Designing an antibody Fv against USP19

The site on human ubiquitin carboxyl-terminal hydrolase 19 (USP19) posed a problem of mixed chemistry. Arginines and acidic residues lay among hydrophobic side chains and exposed backbone, so a binder had to accommodate both signs of charge while replacing the hydrogen bonds that those groups would otherwise make with water.

Target: LAFVKNDSYEKGPDSVVVHVYVKEICRDTSRVLFREQDFTLIFQTRDGNFLRLHPGCGPHTTFRWQVKLRNLIEPEQCTFCFTASRIDICLRKRQSQRWGGLE

Starting Fv: VH: QVQLVQSGAEVKKPGASVKVSCKASGYTFTDYYIHWVRQAPGQGLEWMGRINPSGGSTKYAPRLQDRVTMTRDTSTSTVYMELSSLRSEDTAVYYCARDEIVGATEVYYFDYWGQGTTVTVSS VL: DVVMTQSPLSLPVTLGQPASISCKSSQSLVYSDGNTYLNWFQQRPGQSPRRLIYRVSHRDSGVPDRFSGSGSGTDFTLKISRVEAEDVGVYYCMQGTHWPYTFGQGTRLEIK

Here is the predicted structure of the unmutated complex.
Amino acid sequence: LAFVKNDSYEKGPDSVVVHVYVKEICRDTSRVLFREQDFTLIFQTRDGNFLRLHPGCGPHTTFRWQVKLRNLIEPEQCTFCFTASRIDICLRKRQSQRWGGLE
Amino acid sequence: QVQLVQSGAEVKKPGASVKVSCKASGYTFTDYYIHWVRQAPGQGLEWMGRINPSGGSTKYAPRLQDRVTMTRDTSTSTVYMELSSLRSEDTAVYYCARDEIVGATEVYYFDYWGQGTTVTVSS
Amino acid sequence: DVVMTQSPLSLPVTLGQPASISCKSSQSLVYSDGNTYLNWFQQRPGQSPRRLIYRVSHRDSGVPDRFSGSGSGTDFTLKISRVEAEDVGVYYCMQGTHWPYTFGQGTRLEIK
């Protein structure tokens, strides 16, 4: 399990956006697994600042970050994107209601 | 450990239907797609479609979409594939296979496979 | 549909010698995310298929390092550096980029 700097916010009635602040993601080996009430970010990175926080790890290390969600999502409608500066995850809520928090 | 156990061999006449089952164990049934892939004698593999056991949503190969139906029973962790209007060319081994759900992007890896079910269509 | 063409279809190999299997696609397998979803499966006699390699070159867990994959765009290769008796079987490439997803016709590897 990895410790990742992150934040989240609700985007309208139907979505939650999660930002994960890790740079230089290896797109070939990185992805997000979505389930009905959680997600798991699986990634490799060359981000030197991130790697210094994880002694013994390097660009070949596979990191995992799993989040149990406060409410249900629609896994087939969720998305993720790797940008130069962070990972963006968009969760599609099953029911249009405010969560008041990610977990 | 992850297992996909399929129903037994079937012999059918042309024009009939066949329903093959695939029982999952060793993981959370509703977390993964189940695909169906068939293999005719002496030929390669053909993807038939997949089902999301969570909500039952399906996606079928265009060549088969008028004849194939996939359903599931979450209480028994079982997926079913029914193929109707059988022809001799449908003689094949039918496999179920599991895959991760990575959101709206559908890219497939087939990490675990069932043992296969032989379906023979003959007059 | 994307046609996946393998060669050779039959590959007799002496134990300890290398083997190479070609897979060509009728369209580029580069997806919009920049990744190439070309996978390789092994089917041993009497068994169901097993994933060997995903996304061109990434060995699945438990796959020996004598297996390697390479290629880009439309041309891909599976190599076995030293064939062992347990490698007997049929090898399939499969593309996961374009719906509907399709397999090559298979290459039968045999020990001569």
């Amino acid at each position: 399990l990895a410790f990742v700097k992150n934040d989240s916010y609700e985007k309208g009635p139907d979505s939650v956006v999660v930002h994960v602040y890790v740079k230089e993601i290896c797109r070939d080996t990185s992805r997000v697994l979505f389930r009905e009430q959680d997600f798991t970010l699986i990634f490799q990175t060359r981000d030197g600042n991130f790697l210094r926080l994880h002694p013994g790890c390097g660009p070949h290390t596979t990191f995992r970050w799993q989040v149990k969600l406060r409410n249900l999502i629609e896994p087939e409608q969720c998305t993720f994107c790797f940008t130069a500066s962070r990972i963006d995850i968009c969760l599609r809520k099953r029911q249009s209601q405010r969560w008041g928090g990610l977990e | 450990q992850v297992q996909l156990v399929q129903s037994g061999a079937e012999v059918k006449k042309p024009g009939a239907s066949v329903k093959v089952s695939c029982k999952a164990s060793g993981y959370t049934f509703t977390d993964y797609y189940i695909h169906w892939v068939r293999q005719a004698p002496g030929q390669g593999l053909e993807w038939m479609g997949r089902i999301n056991p969570s909500g039952g949503s399906t996606k079928y190969a265009p060549r088969l979409q008028d004849r194939v139906t996939m359903t599931r029973d979450t209480s028994t962790s079982t997926v079913y594939m029914e193929l109707s209007s059988l022809r001799s060319e449908d003689t094949a081994v039918y496999y179920c296979a599991r895959d991760e759900i990575v959101g709206a992007t559908e890219v497939y890896y087939f990490d675990y496979w069932g043992q296969g079910t032989t379906v023979t269509v003959s007059s | 549909d994307v046609v996946m063409t393998q060669s050779p279809l039959s590959l007799p190999v002496t134990l300890g010698q290398p083997a190479s299997i070609s897979c060509k696609s009728s369209q580029s397998l580069v997806y919009s995310d920049g990744n190439t979803y070309l996978n390789w499966f092994q089917q041993r006699p009497g068994q169901s298929p097993r994933r060997l390699i995903y996304r061109v070159s990434h060995r699945d867990s438990g796959v020996p390092d004598r297996f390697s994959g390479s290629g880009s765009g439309t041309d891909f290769t599976l190599k076995i550096s030293r064939v062992e008796a347990e490698d007997v079987g049929v090898y399939y490439c499969m593309q996961g980029t374009h719906w509907p997803y399709t397999f090559g016709q298979g290459t039968r590897l045999e020990i001569k």

Nothing was measured in the laboratory; all structures and binding outcomes were computed. Binder residues carry H: for the heavy chain or L: for the light, and unprefixed residues belong to the target. Numbering runs sequentially along each chain, not by an antibody scheme.

In the starting model, CDR-H2 faced the acids: H:R50, H:N52 and H:S57 converged on E76, and H:S54 hydrogen-bonded to E36. In CDR-H1, H:D31 paired with R35. CDR-H3 supplied a salt bridge from H:E100 to R31, along with backbone hydrogen bonds from H:I101 and H:A104. The light chain met the loop carrying R27 and D28. Each mutant was built on and compared with the reference, the best design up to that point.

Mutant 1. Swapping R to K at position L:55 and H to R at position L:58 gave a binder predicted to be about equivalent to the start, which remained the reference. In CDR-L2, the lysine kept the hydrogen bond to the D28 backbone without the close approach to positively charged R31, while L:58 shifted its packing from D28 to T29. Together these adjustments brought no evident gain.

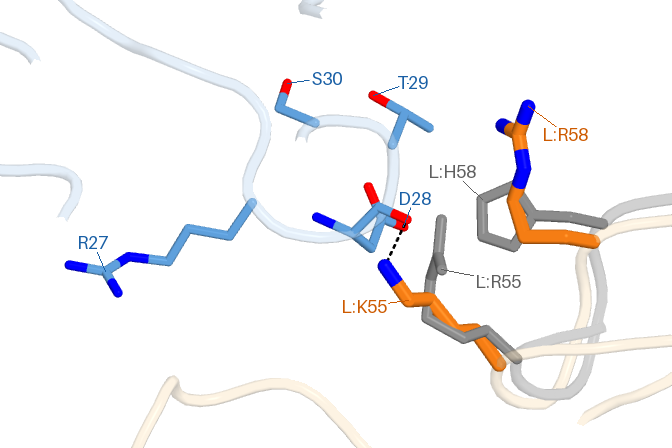
R to K at L:55 and H to R at L:58 near R27, D28 and T29, with old side chains gray, new ones orange and target residues blue. Only one of the repeated predictions is pictured each time, with dashes for its possible hydrogen bonds; the description keeps to bonds found in a majority of the models.

Mutant 2. With T to D at position H:30, R to K at position L:55 and H to N at position L:58, binding was expected to be far weaker than the reference's. H:T30 had made no steady contact, and both light-chain residues had rested against D28. The mutant could not be placed reliably, so its contacts offered no explanation.

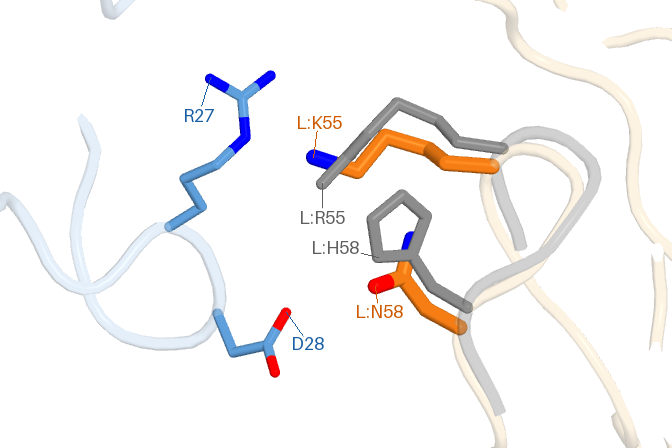
R to K at L:55 and H to N at L:58 near R27 and D28, with the old binder superposed on the new pose.

Mutant 3. After A to Y at position H:104, R to K at position L:55 and H to N at position L:58, the modelled interface was plausibly far less stable. H:A104 had paired its backbone with those of E76 and C78; now no dependable pose emerged. A bulky ring may have obstructed that close approach, although the swap was not isolated.

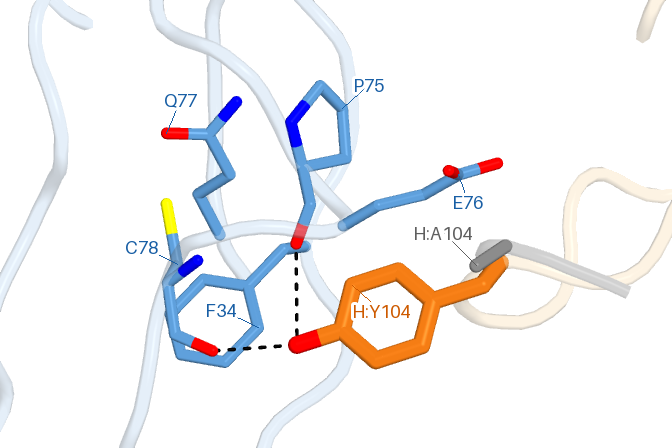
A to Y at H:104 near F34, E76 and C78, with the old binder superposed on the new pose.

Mutant 4. For H to N at position L:58 alone, predicted affinity was slightly higher, and this became the reference. Both histidine and asparagine lay against D28. The smaller amide may have fitted beside the acid more comfortably, but the contacts showed no clear cause.

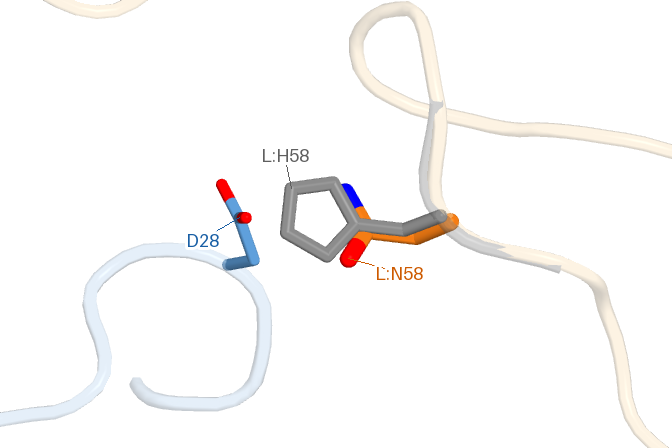
H to N at L:58 beside D28, with the old binder overlaid on the new pose.

Mutant 5. The model suggested that S to G at position H:54 with A to Y at position H:104 greatly hindered recognition. The serine had hydrogen-bonded to E36 and the alanine had sat against Q77, whereas the new arrangement was uncertain. Glycine removed a hydroxyl, but the recurrence of H:Y104 in a large loss also cast suspicion on the ring.

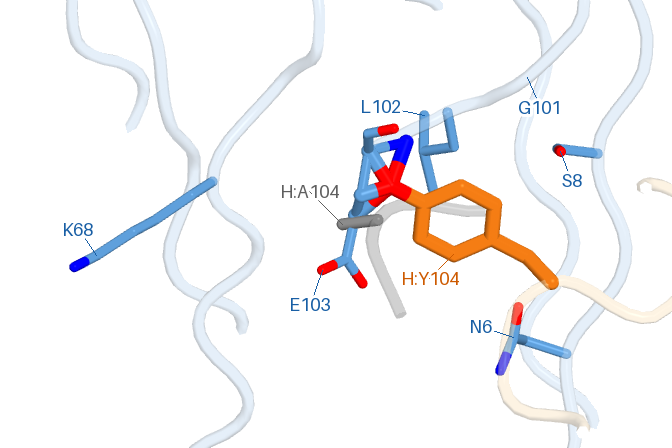
A to Y at H:104 with N6, S8 and K68, the old binder overlaid on the new pose.

Mutant 6. Relative to the reference, T to F at position H:105 and R to K at position L:55 made a far poorer predicted binder. H:T105 had no persistent target contact, and the mutant had no trustworthy placement. An aromatic residue might have altered the shape of CDR-H3, but that was conjecture.

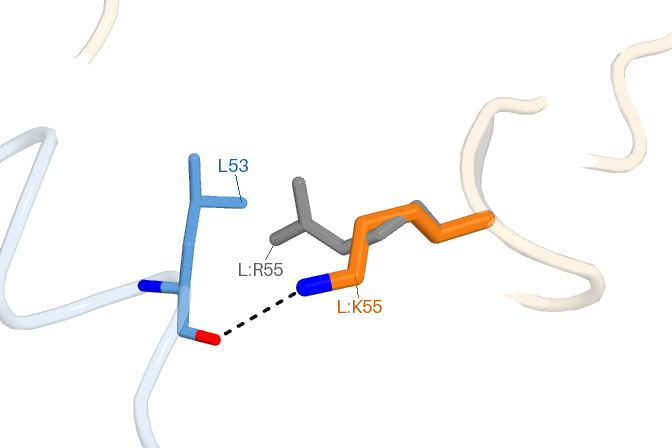
R to K at L:55 with target residue L53, the old binder superposed on the new pose.

Mutant 7. For S to R at position H:54 with R to K at position L:55, expected binding was far weaker. Arginine could in principle have paired with E36, the serine's partner, yet no convincing complex formed. Since serine already touched that acid, there may have been too little room for a long side chain.

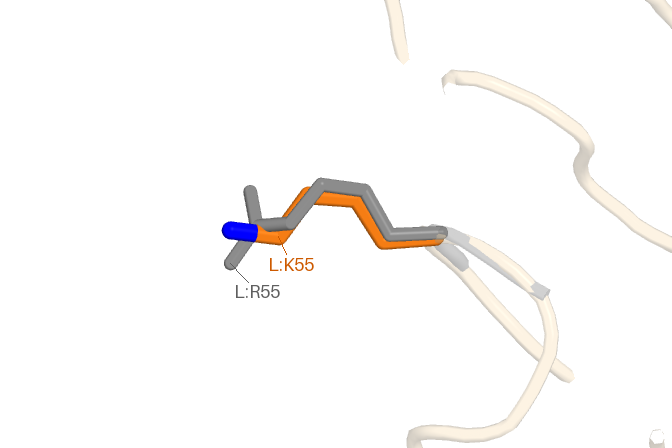
R to K at L:55, with the old binder overlaid on the new pose.

Mutant 8. Following N to H at position H:52 and R to K at position L:55, the computed interface was plausibly much less stable. H:N52 had hydrogen-bonded to E76, and the new pose was too uncertain to interpret. Histidine may have presented its donor at an unsuitable angle, though the swaps could not be separated.

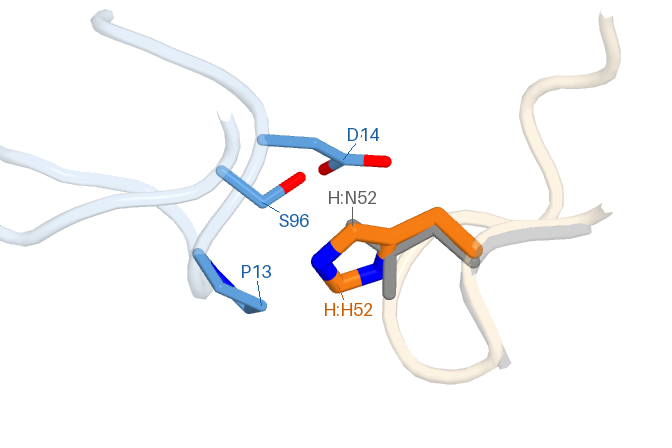
N to H at H:52 with P13, D14 and S96, the old binder superposed on the new pose.

Mutant 9. With V to L at position H:102 and R to K at position L:55, predicted affinity was higher, and both swaps joined L:N58 in the reference. Valine had only grazed V32, L33, F34 and F80, whereas leucine packed against R31, perhaps thanks to its longer reach. L:K55 lost the packing on D28 but kept the bond to its backbone, and L:N35 regained a starting hydrogen bond to the R27 backbone. Leucine seemed the likelier contributor, but was not tested alone.

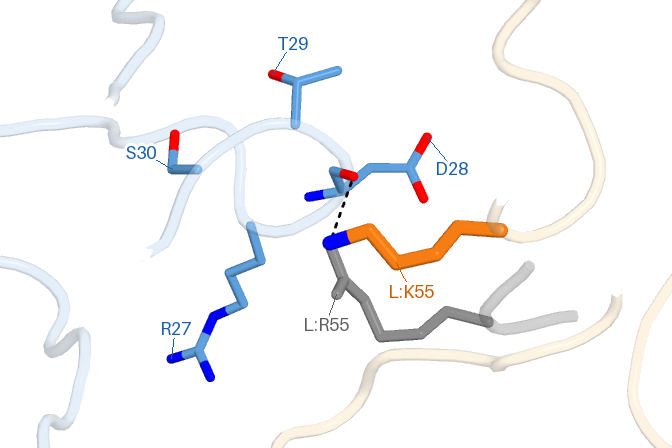
R to K at L:55 beside R27, D28, T29 and S30.

Mutant 10. The model indicated that L to V at position H:102 with T to W at position H:105 severely impaired recognition. The leucine that had rested on R31 was gone, and no reliable pose remained. Valine had supported a defined complex earlier, so suspicion fell more on placing another aromatic at H:105.

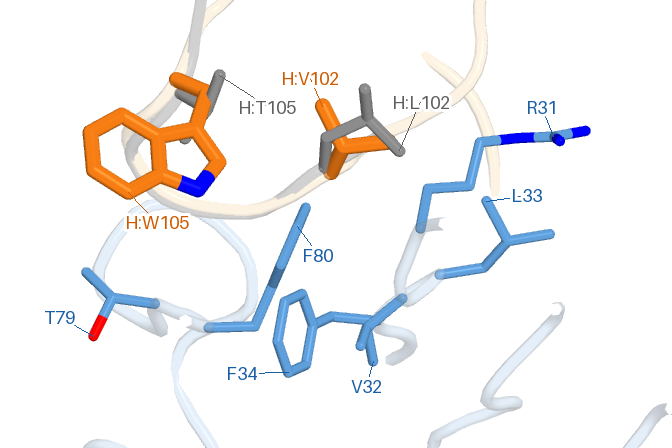
L to V at H:102 and T to W at H:105 near R31, F34, T79 and F80.

Mutant 11. Swapping L to V at position H:102, Y to F at position L:31 and S to T at position L:32 gave a much poorer predicted binder. Neither CDR-L1 residue had steadily touched the target, and the mutant's position was unresolved. Removing the leucine may have contributed, but the contacts did not explain so large a drop.

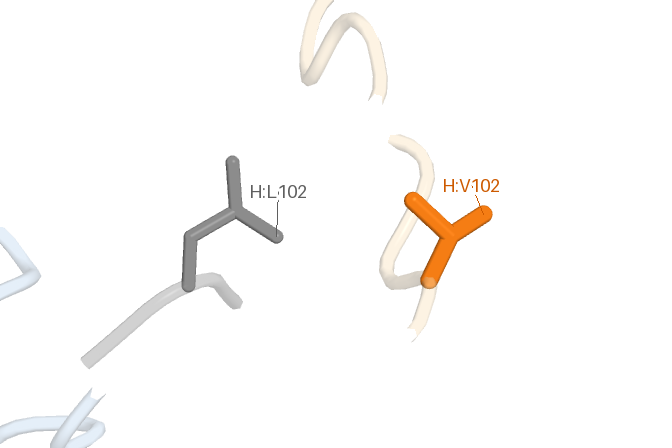
L to V at H:102, with the old binder superposed on the new pose.

Mutant 12. With N to Y at position H:52, S to R at position H:57, N to R at position L:58 and W to Y at position L:99, binding was expected to be stronger, and all four entered the reference. H:Y52 traded the asparagine's hydrogen bond to E76 for one to E36, while lying against P75 and E76. H:R57 and L:R58 replaced hydrogen bonds with salt bridges, to E76 and D28 respectively, and H:Y33 gained a hydrogen bond to E76. L:99 made no steady contact before or after. Better charge pairing and ring packing probably helped, though no single swap could claim the credit.

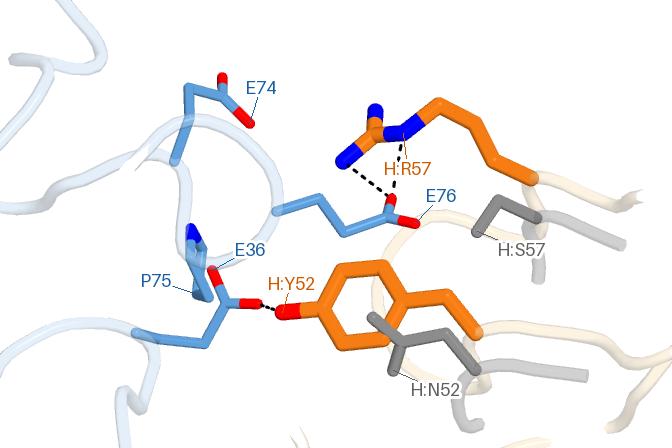
N to Y at H:52 and S to R at H:57 beside E36, P75 and E76.

Mutant 13. After E to P at position H:106, R to Y at position L:58 and T to S at position L:97, the modelled interface was plausibly less stable. Tyrosine packed and hydrogen-bonded with D28, but the salt bridge was gone. H:106 and L:97 still made no lasting contact. Elsewhere, H:A104 lost its backbone bond to E76, perhaps because proline constrained the loop, and L:N35 released R27. New contacts, including H:L102 with L33 and H:Y109 with R31, apparently did not compensate.

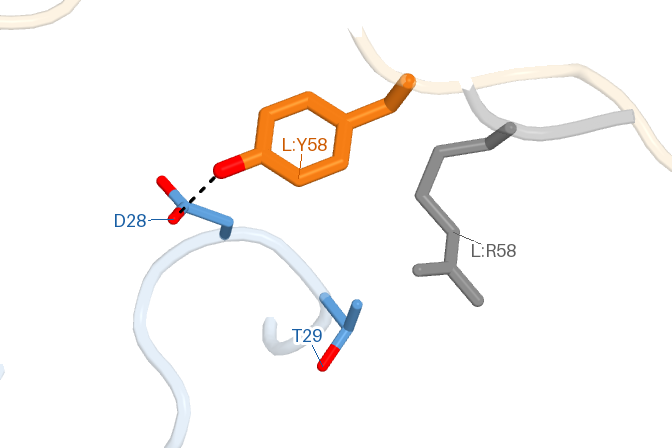
R to Y at L:58 beside D28 and T29.

Mutant 14. The model suggested that A to V at position H:104, alone, hindered recognition. Valine kept the backbone bonds and added packing against Q77 and T79, and the light chain gained contacts with D28 and T29. However, H:Y33 lost its hydrogen bond to E76, and H:S54 its packing on E36. The branched side chain may have nudged the heavy chain away from its fit around those acids.

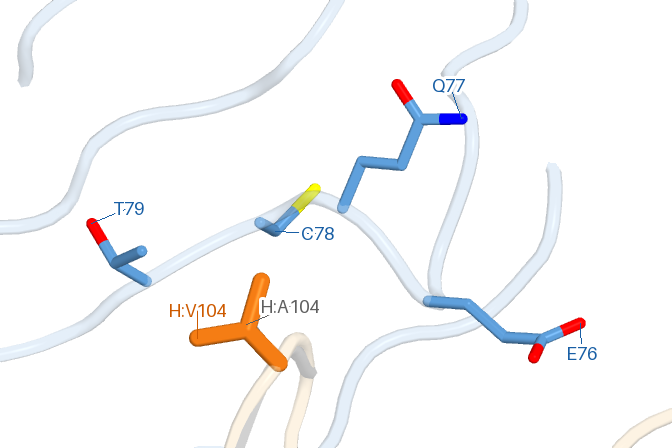
A to V at H:104 beside E76, Q77, C78 and T79.

Mutant 15. Swapping T to S at position L:97 alone left predicted affinity similar, and the reference was kept. Neither residue at this CDR-L3 position steadily engaged the target, which suggested that the loss in mutant 13 came from its other swaps.

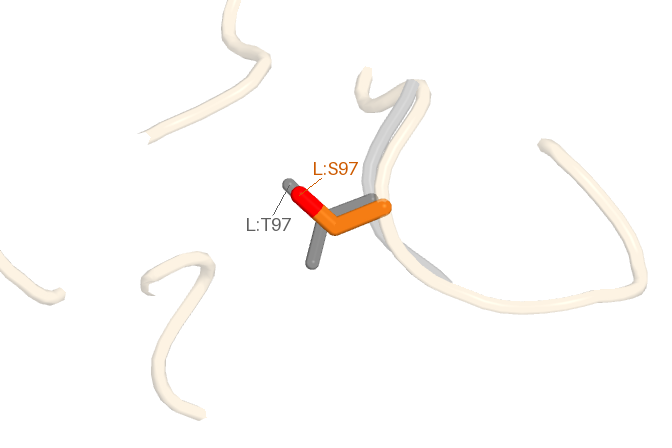
T to S at L:97, with no target residue near enough to draw.

The best design was mutant 12, predicted to bind far better than the start, although its interface was modelled with only moderate confidence. It differed from the start by H:Y52, H:R57, H:L102, L:K55, L:R58 and L:Y99.

Final Fv: VH: QVQLVQSGAEVKKPGASVKVSCKASGYTFTDYYIHWVRQAPGQGLEWMGRIYPSGGRTKYAPRLQDRVTMTRDTSTSTVYMELSSLRSEDTAVYYCARDEILGATEVYYFDYWGQGTTVTVSS VL: DVVMTQSPLSLPVTLGQPASISCKSSQSLVYSDGNTYLNWFQQRPGQSPRRLIYKVSRRDSGVPDRFSGSGSGTDFTLKISRVEAEDVGVYYCMQGTHYPYTFGQGTRLEIK

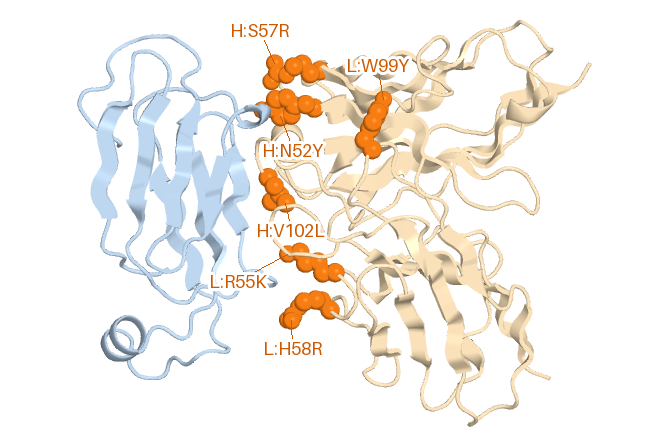
The final complex, with the target pale blue, the binder pale orange and side chains changed from the start as orange spheres.

The predictions favored matching charge locally: H:R50 and H:R57 at E76, H:E100 at R31, and L:R58 at D28, though that last pairing depended on context and was absent in mutant 1. Around E36 and E76 they favored hydroxyl-bearing side chains, aromatic at H:33 and H:52 and small at H:54. CDR-H3 did best with aliphatic H:I101 against P75 and H:L102 against R31, backbone pairing to F34, E76 and C78, and a small alanine at H:104. Donors at L:35 and L:55 held the backbone of R27 and D28.

The clearest thing to avoid was extra bulk at H:104, even when it added contacts. Aromatics at H:105, proline at H:106, aspartate at H:30, histidine at H:52, glycine or arginine at H:54, tyrosine at L:58 and the swaps at L:31 and L:32 also accompanied predicted losses, but only in combination, so each remained a suspect rather than an established cause.